The target was carbonyl reductase family member 4, from Sauria.

Target sequence: MSKVCAVFGGSRGIGQAVAQLLAQKGYCVAVIARNLDRAQATVDGLGAGHLALSCDITKEEAIQKTFKEIENKLGHISCLVNAAGINRIRPQGQEKQKTWNQD

Starting antibody Fv, numbered sequentially along each chain: VH: QVQLQQSGSELVRPGASVKLSCKASGYTFTGSDVHWVKQRPGQGLEWIGTIDELTGFTYYDEKFKNKATLTVDTSSSTAFMQLSSLTSEDSAVYFCTRLIFYRPRRTRELYWGQGTLVTVSA VL: QAVVTQESALTTSPGETVTLTCRSSTGAVKASHYANWVQEKPDHFFTGLIGDTSNRMPGVPARFSGSLIGHKAALTITGAQTEDESVYFCALQRNRRLVFGGGTKLTVL

A model of the two together, with the target as the first chain:
């Protein structure tokens, strides 16, 4: 079963390129952005089995709900890519064992 | 086996409200996307809206955002749709569907309830 | 606003191969749209046939298959039977929304 990677800021720029590379390497990718349409556009280019999500990363509750949704729909998150430029992105209950740059 | 059981038919007066239910069984985790769908006689299927069973987030088609209200009770695996200010245009069969994410294969399978007939008396 | 288009009606005969198509107004149908095919039987009885473009739902006969062909989603019935006469809908998922085609009435003579 493919490992799951969450890519915040994955709708454009470096985040989009990382999401594309991770999908090519066989990862199951959750692409998170403020604009769901843009996140979905990235996922459309990745093929099936990936997930587009919107999240207001200025809101801690939104970030934690996003992690719960990814784990429910895709499974355990093995890596986190933060291309959104905010240091507040981390999963609840796993923050002791993860870093923001686990690539 | 996933099964969706919808509430029984409704006969209601114009201007009233009705609350339809959809109970799921046969799977062991929450987190399905619950879609509600309208079918009028001789017409196709119209998507009304979606509720994420885990988060409670709702998404509505513009035509229905002031007509339908979607909720869930995750403890009973039951989704609800309330239709308000009923008119004859609301007479239809209403379906719940669940898009179930099977994590081991990450497949997305759409399951259908049996439908609930709503008749708004003229 | 996306519009999903299907043939309004198709006619086939027992034993023939028939293909129903599902096109999107916003562009090519892709795997990320998770095309679903559902069959409507009398009395508004809906049964899922195909999920995730090509994944046959449990209990669905092997003569039903799904694919992406020419920028469309396709449902192919290989060796149609008289019991296959019904209305078939495709559904595309995008942005947590579900968009249905208008349905194809399949007649098997």

All structures and binding outcomes described here were computed rather than measured.

The first trial combined heavy Asp52His with heavy Phe101Tyr and scored below the starting design, which served as the baseline. Both original residues had met target Lys73, the aspartate through a salt bridge and the phenylalanine through packing. The variant could not be placed reliably, so loss of the charge pair was only a possible cause.

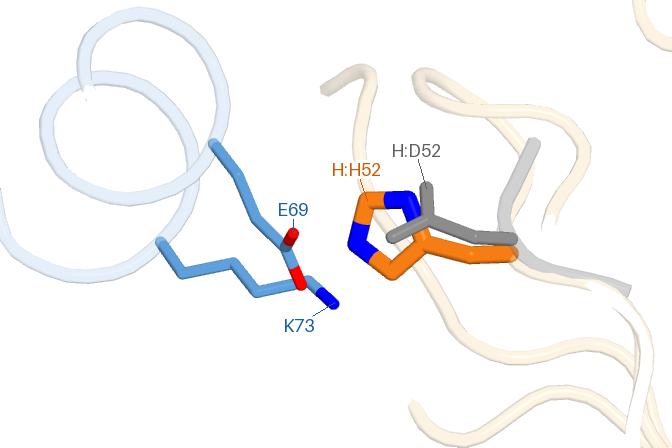
Heavy Asp52His is overlaid on the earlier pose beside target Glu69 and Lys73, with the old side chain gray, the new one orange and target residues blue. Dashes in these pictures mark polar contacts in a single prediction; the text goes by what most predictions agree on, which may be fewer bonds.

Light Asn95Leu reduced predicted binding. The asparagine, in CDR-L3, had hydrogen-bonded to target Asp37 and rested against Gln40. Leucine's side chain cannot make that bond, although no dependable structure emerged to test this explanation.

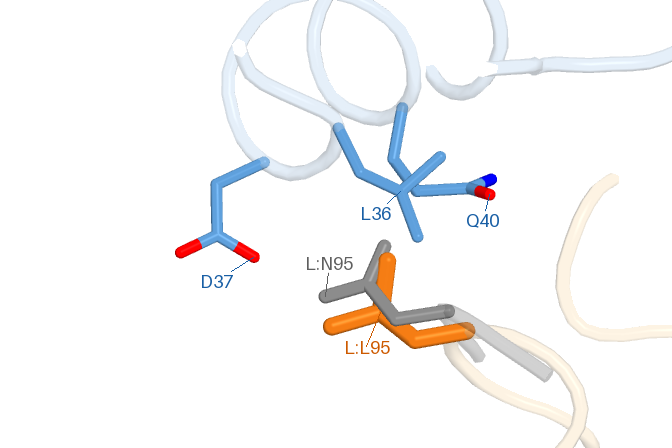
Light Asn95Leu is shown with target Leu36, Asp37 and Gln40.

With light Asn95Asp, predicted binding was also weaker. The binding geometry was uncertain, but exchanging a hydrogen-bond donor for a carboxylate probably introduced repulsion from target Asp37.

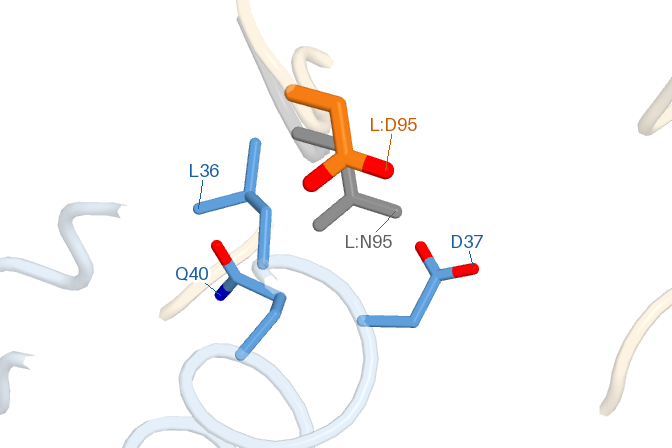
Light Asn95Asp is shown with target Leu36, Asp37 and Gln40.

Heavy Leu54Val with light Arg96Tyr improved predicted binding, and both entered the baseline. In CDR-H2, leucine had touched target Lys68, Glu69 and Asn72, whereas valine reached only Asn72. The arginine had paired with target Glu69 while lying near the positive Lys73. Tyrosine hydrogen-bonded to both, plausibly suiting this mixed-charge patch, although neither replacement was tested alone.

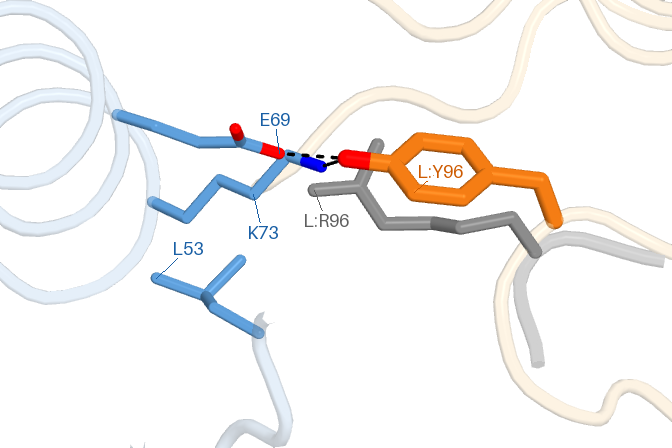
Light Arg96Tyr is shown with target Leu53, Glu69 and Lys73.

Heavy Phe57Asn scored far above the baseline and was kept. Both side chains merely grazed target Lys65, so direct contact did not explain the gain. The interface may instead have settled differently: heavy Thr55 now packed against target Lys65 and Glu69, and light Tyr96 against Leu36, while some CDR-L1 contacts lapsed.

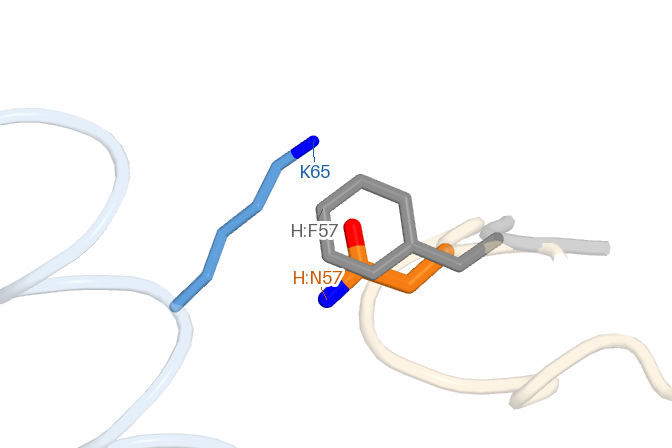
Heavy Phe57Asn is shown with target Lys65.

Heavy Gly31Ser and light Asn95Phe together were expected to reduce affinity. In CDR-H1, a backbone hydrogen bond to target Asn72 gave way to packing. Phenylalanine preserved contact with target Leu36 and Gln40, but traded the Asp37 hydrogen bond for a backbone bond to Gln40. Either polar loss could have mattered.

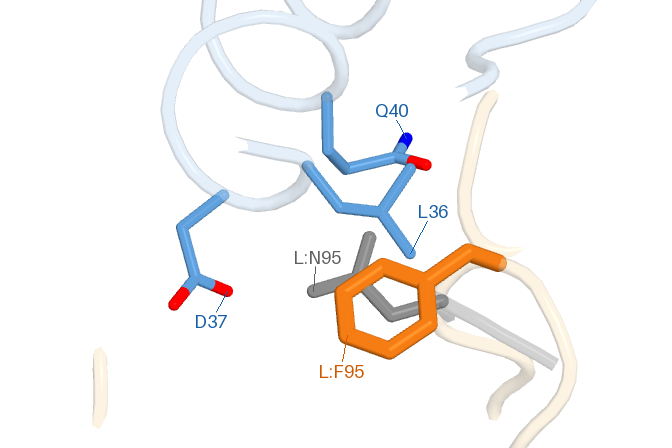
Light Asn95Phe is shown with target Leu36, Asp37 and Gln40.

Pairing heavy Phe101Gln with light Arg94Tyr made predicted binding much weaker. Glutamine still lay against target Lys73, but tyrosine retained neither the arginine's salt bridge to target Asp44 nor its contact with Gln40. Losing that attachment to an acidic helix probably contributed.

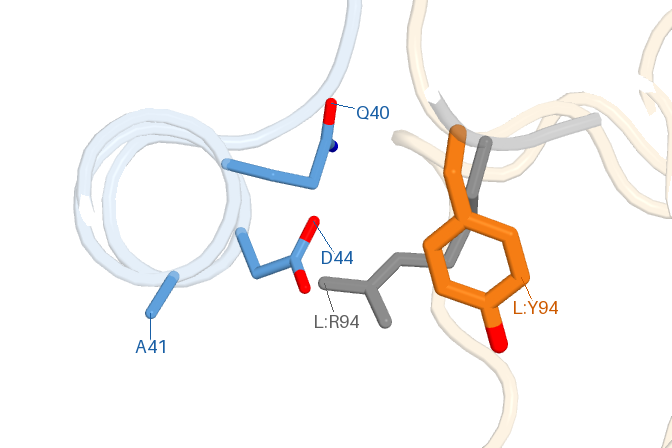
Light Arg94Tyr is shown with target Gln40, Ala41 and Asp44.

The trial of light Tyr34Thr with light Tyr96Pro scored below the baseline. Tyr34 had touched target Ala48 and bonded to the Gly49 backbone, a loop apparently beyond threonine's reach. Proline kept the contact with target Leu36 but, having no hydroxyl, lost the bond to Glu69.

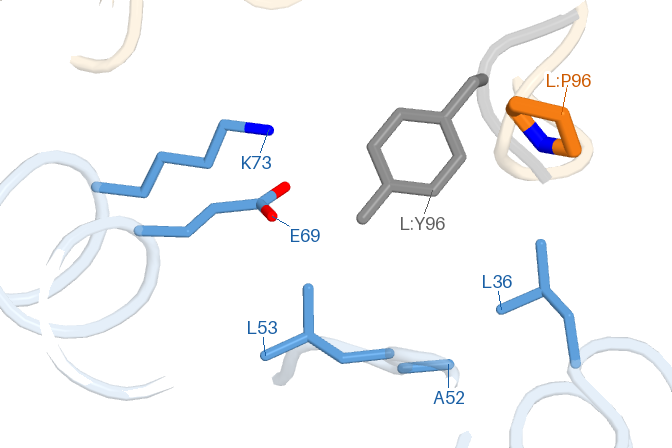
Light Tyr96Pro is shown with target Leu36, Ala52, Leu53, Glu69 and Lys73.

Heavy Asp52Lys plus heavy Arg106Phe greatly reduced predicted binding. No trustworthy complex was obtained, leaving only the old contacts to interpret. Lysine would turn the attraction to target Lys73 into repulsion, while phenylalanine could not reproduce the CDR-H3 arginine's hydrogen bonds to the target backbone at Ser2 and Leu74.

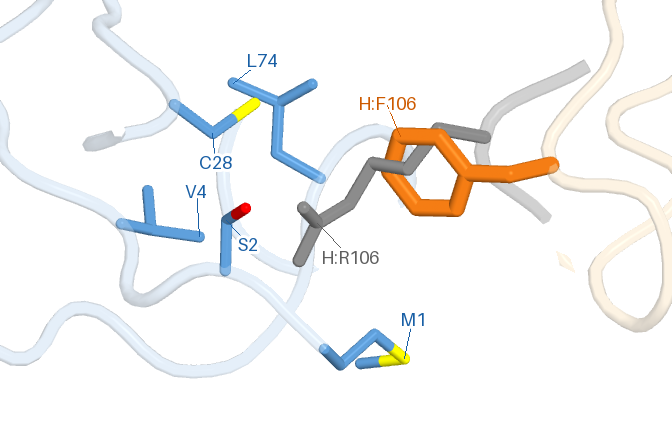
Heavy Arg106Phe is overlaid on the earlier pose beside target Met1, Ser2, Val4, Cys28 and Leu74.

Heavy Asn57Gln with light Arg94His scored far below the baseline. Neither new side chain engaged the target consistently. Histidine, shorter than arginine and mostly neutral, lost the salt bridge to target Asp44, and heavy Thr55 came away from target Lys65 and Glu69. Both replacements may therefore have been costly.

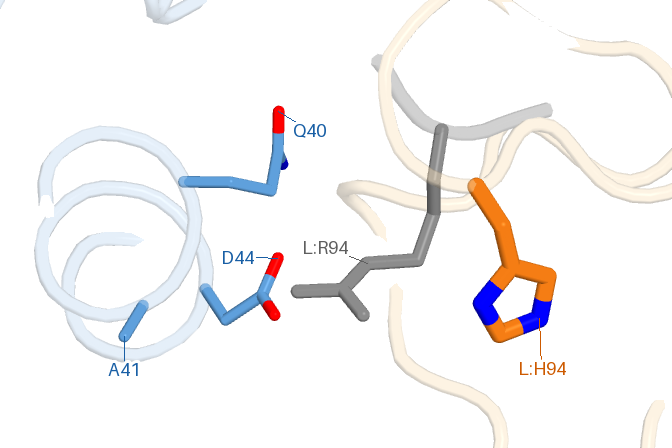
Light Arg94His is shown with target Gln40, Ala41 and Asp44.

Heavy Phe101Asp and light Lys30Tyr were expected to reduce affinity sharply. Tyrosine packed against target Asp44, which lysine had only brushed. Aspartate, despite its complementary charge, lost the phenylalanine's contact with target Lys73, suggesting that this CDR-H3 position needed nonpolar bulk more than an acid.

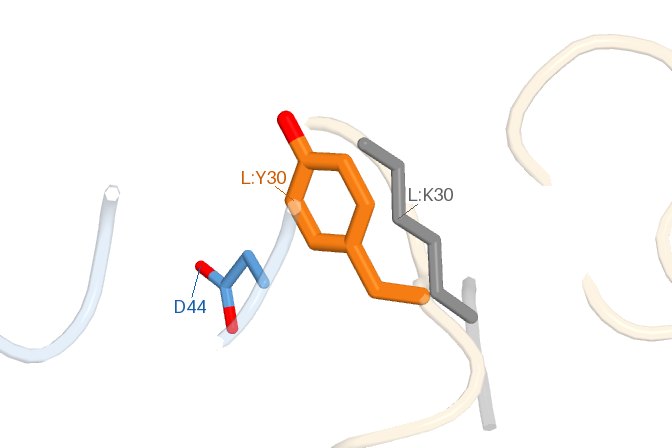
Light Lys30Tyr is shown with target Asp44.

Heavy Phe101Leu alone weakened predicted binding. Leucine still contacted target Lys73, so no missing interaction accounted for the result. A flat aromatic ring may have covered the lysine better than a branched side chain.

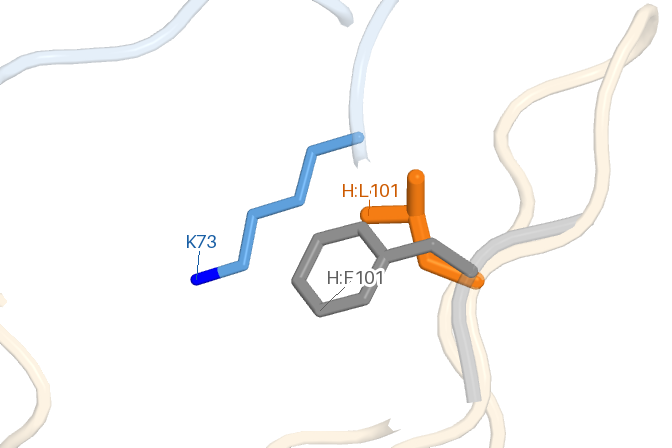
Heavy Phe101Leu is shown with target Lys73.

For heavy Thr30Ala with light Ser32Asp, predicted binding was reduced. Alanine gave up the threonine's hydrogen bond to the backbone of target Asn72. Aspartate touched target Gly47 and Ala48, but replaced the serine's bond to Asp44 with a presumably unfavorable meeting of negative charges.

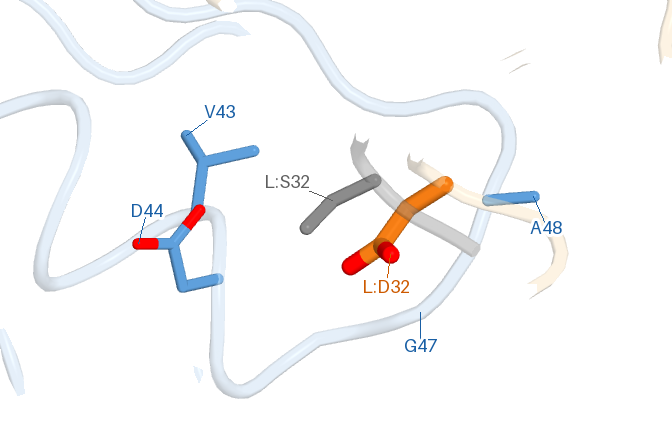
Light Ser32Asp is shown with target Val43, Asp44, Gly47 and Ala48.

Light Ser32Val with light Leu98Trp gave stronger predicted binding, and both were carried forward. Valine exchanged the serine's hydrogen bond for packing against target Val43, Asp44 and Gly47, where a helix runs into a loop. This fit offered a plausible explanation. Light position 98 made no lasting target contact before or after, but an indirect contribution from tryptophan could not be excluded.

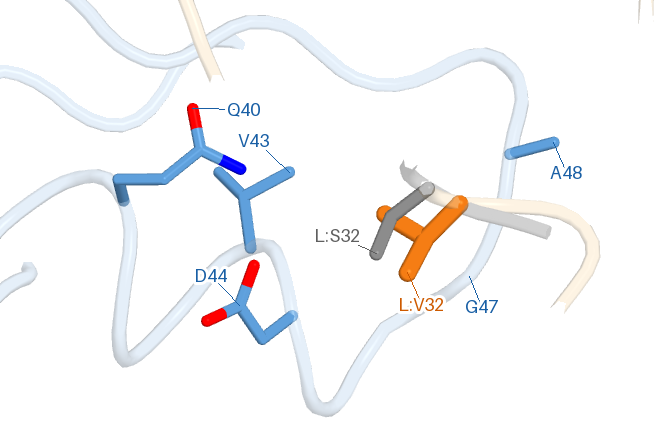
Light Ser32Val is shown with target Gln40, Val43, Asp44, Gly47 and Ala48.

Heavy Asn57Glu scored far below the new baseline. The asparagine's faint contacts with target Lys65 and Glu69 disappeared, and heavy Thr55 lost its packing and backbone hydrogen bond with Lys65. A longer, negative side chain near Glu69 may have disturbed the seating of CDR-H2.

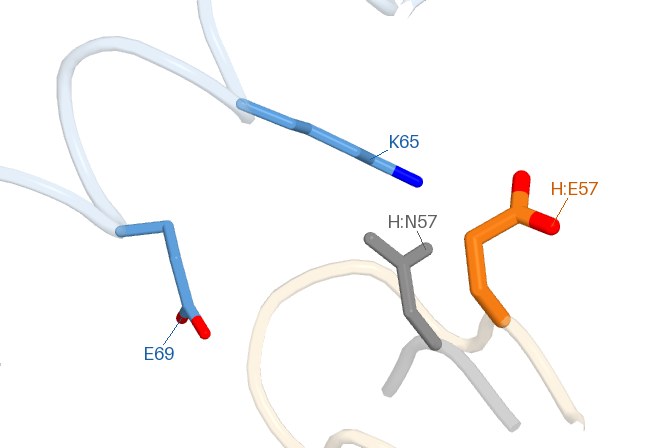
Heavy Asn57Glu is shown with target Lys65 and Glu69.

Heavy Phe101Leu was then tried on this baseline, where predicted binding became much weaker. Contact with target Lys73 again survived, but heavy Thr55 separated from target Lys65, and light Asn95 lost a backbone bond to target Gln40. The ring may thus have helped position the wider interface.

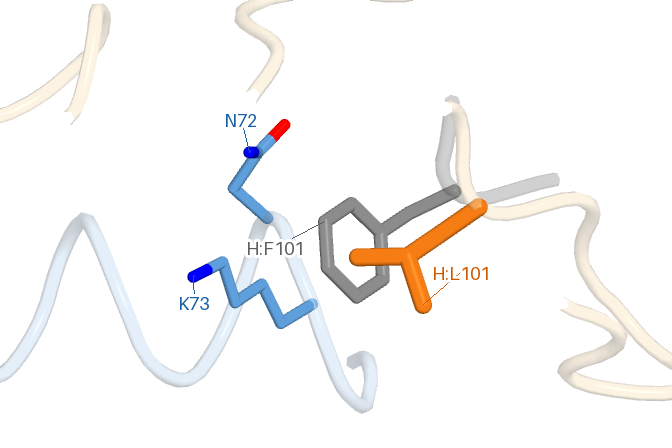
Heavy Phe101Leu is shown with target Asn72 and Lys73.

Heavy Tyr59Leu with light Tyr96Gly was expected to reduce affinity greatly. Heavy Tyr59 had only skimmed target Leu36 and Glu69, whereas light Tyr96 had packed against the former and bonded to the latter. Glycine would remove those interactions and might loosen the loop, but the modelled complex was too uncertain to confirm this.

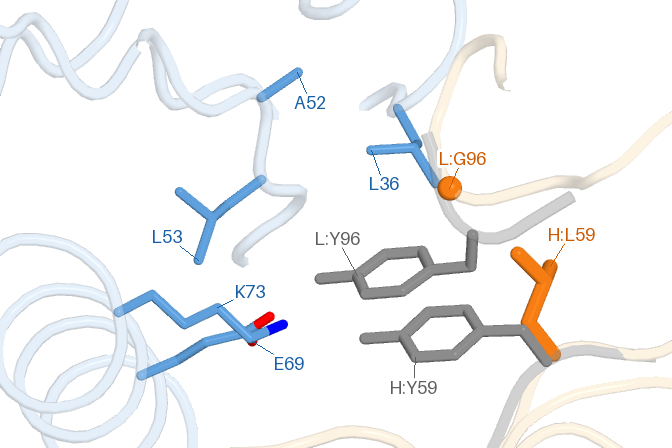
Light Tyr96Gly and heavy Tyr59Leu are overlaid on the earlier pose beside target Leu36, Ala52, Leu53, Glu69 and Lys73.

The best design carried heavy Leu54Val and Phe57Asn together with light Ser32Val, Arg96Tyr and Leu98Trp. Its predicted binding was far stronger than that of the starting design, and its interface was modelled with confidence.

Final sequence: VH: QVQLQQSGSELVRPGASVKLSCKASGYTFTGSDVHWVKQRPGQGLEWIGTIDEVTGNTYYDEKFKNKATLTVDTSSSTAFMQLSSLTSEDSAVYFCTRLIFYRPRRTRELYWGQGTLVTVSA VL: QAVVTQESALTTSPGETVTLTCRSSTGAVKAVHYANWVQEKPDHFFTGLIGDTSNRMPGVPARFSGSLIGHKAALTITGAQTEDESVYFCALQRNYRWVFGGGTKLTVL

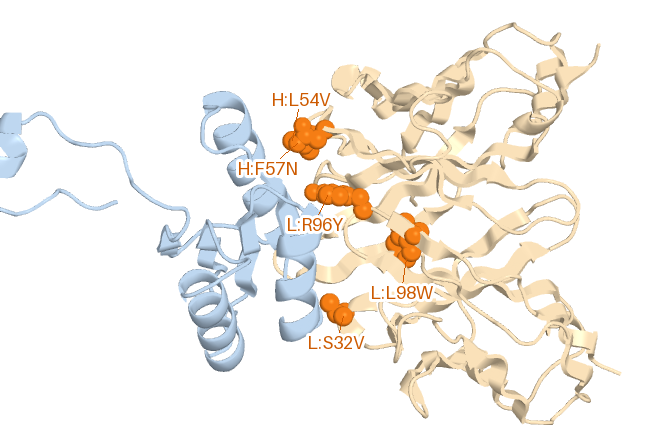
The final complex is shown with the target pale blue, the binder pale orange and side chains that differ from the start as orange spheres.

Overall, the predictions favored a binder that surrounded target Lys73 with acids at heavy positions 33 and 52 and phenylalanine at heavy 101, while heavy Arg103 and Arg106 bonded to the target backbone. Asparagine was preferred at heavy 57, perhaps because it let heavy Thr55 lie against the helix bearing target Lys65. On the light chain, the favored arrangement had Arg94 paired with target Asp44, asparagine at 95, and tyrosines at 34 and 96 bonding to the target's Gly49 backbone and Glu69, respectively. Valines at light 32 and heavy 54 supplied compact packing, although each arrived with another replacement.

Single replacements argued against glutamate or phenylalanine at heavy 57, leucine at heavy 101, and leucine or aspartate at light 95. Paired trials suggested, less directly, avoiding the loss of salt bridges at heavy 52 and light 94, the shortening of the contacting light-chain tyrosines, and an added acid beside target Asp44.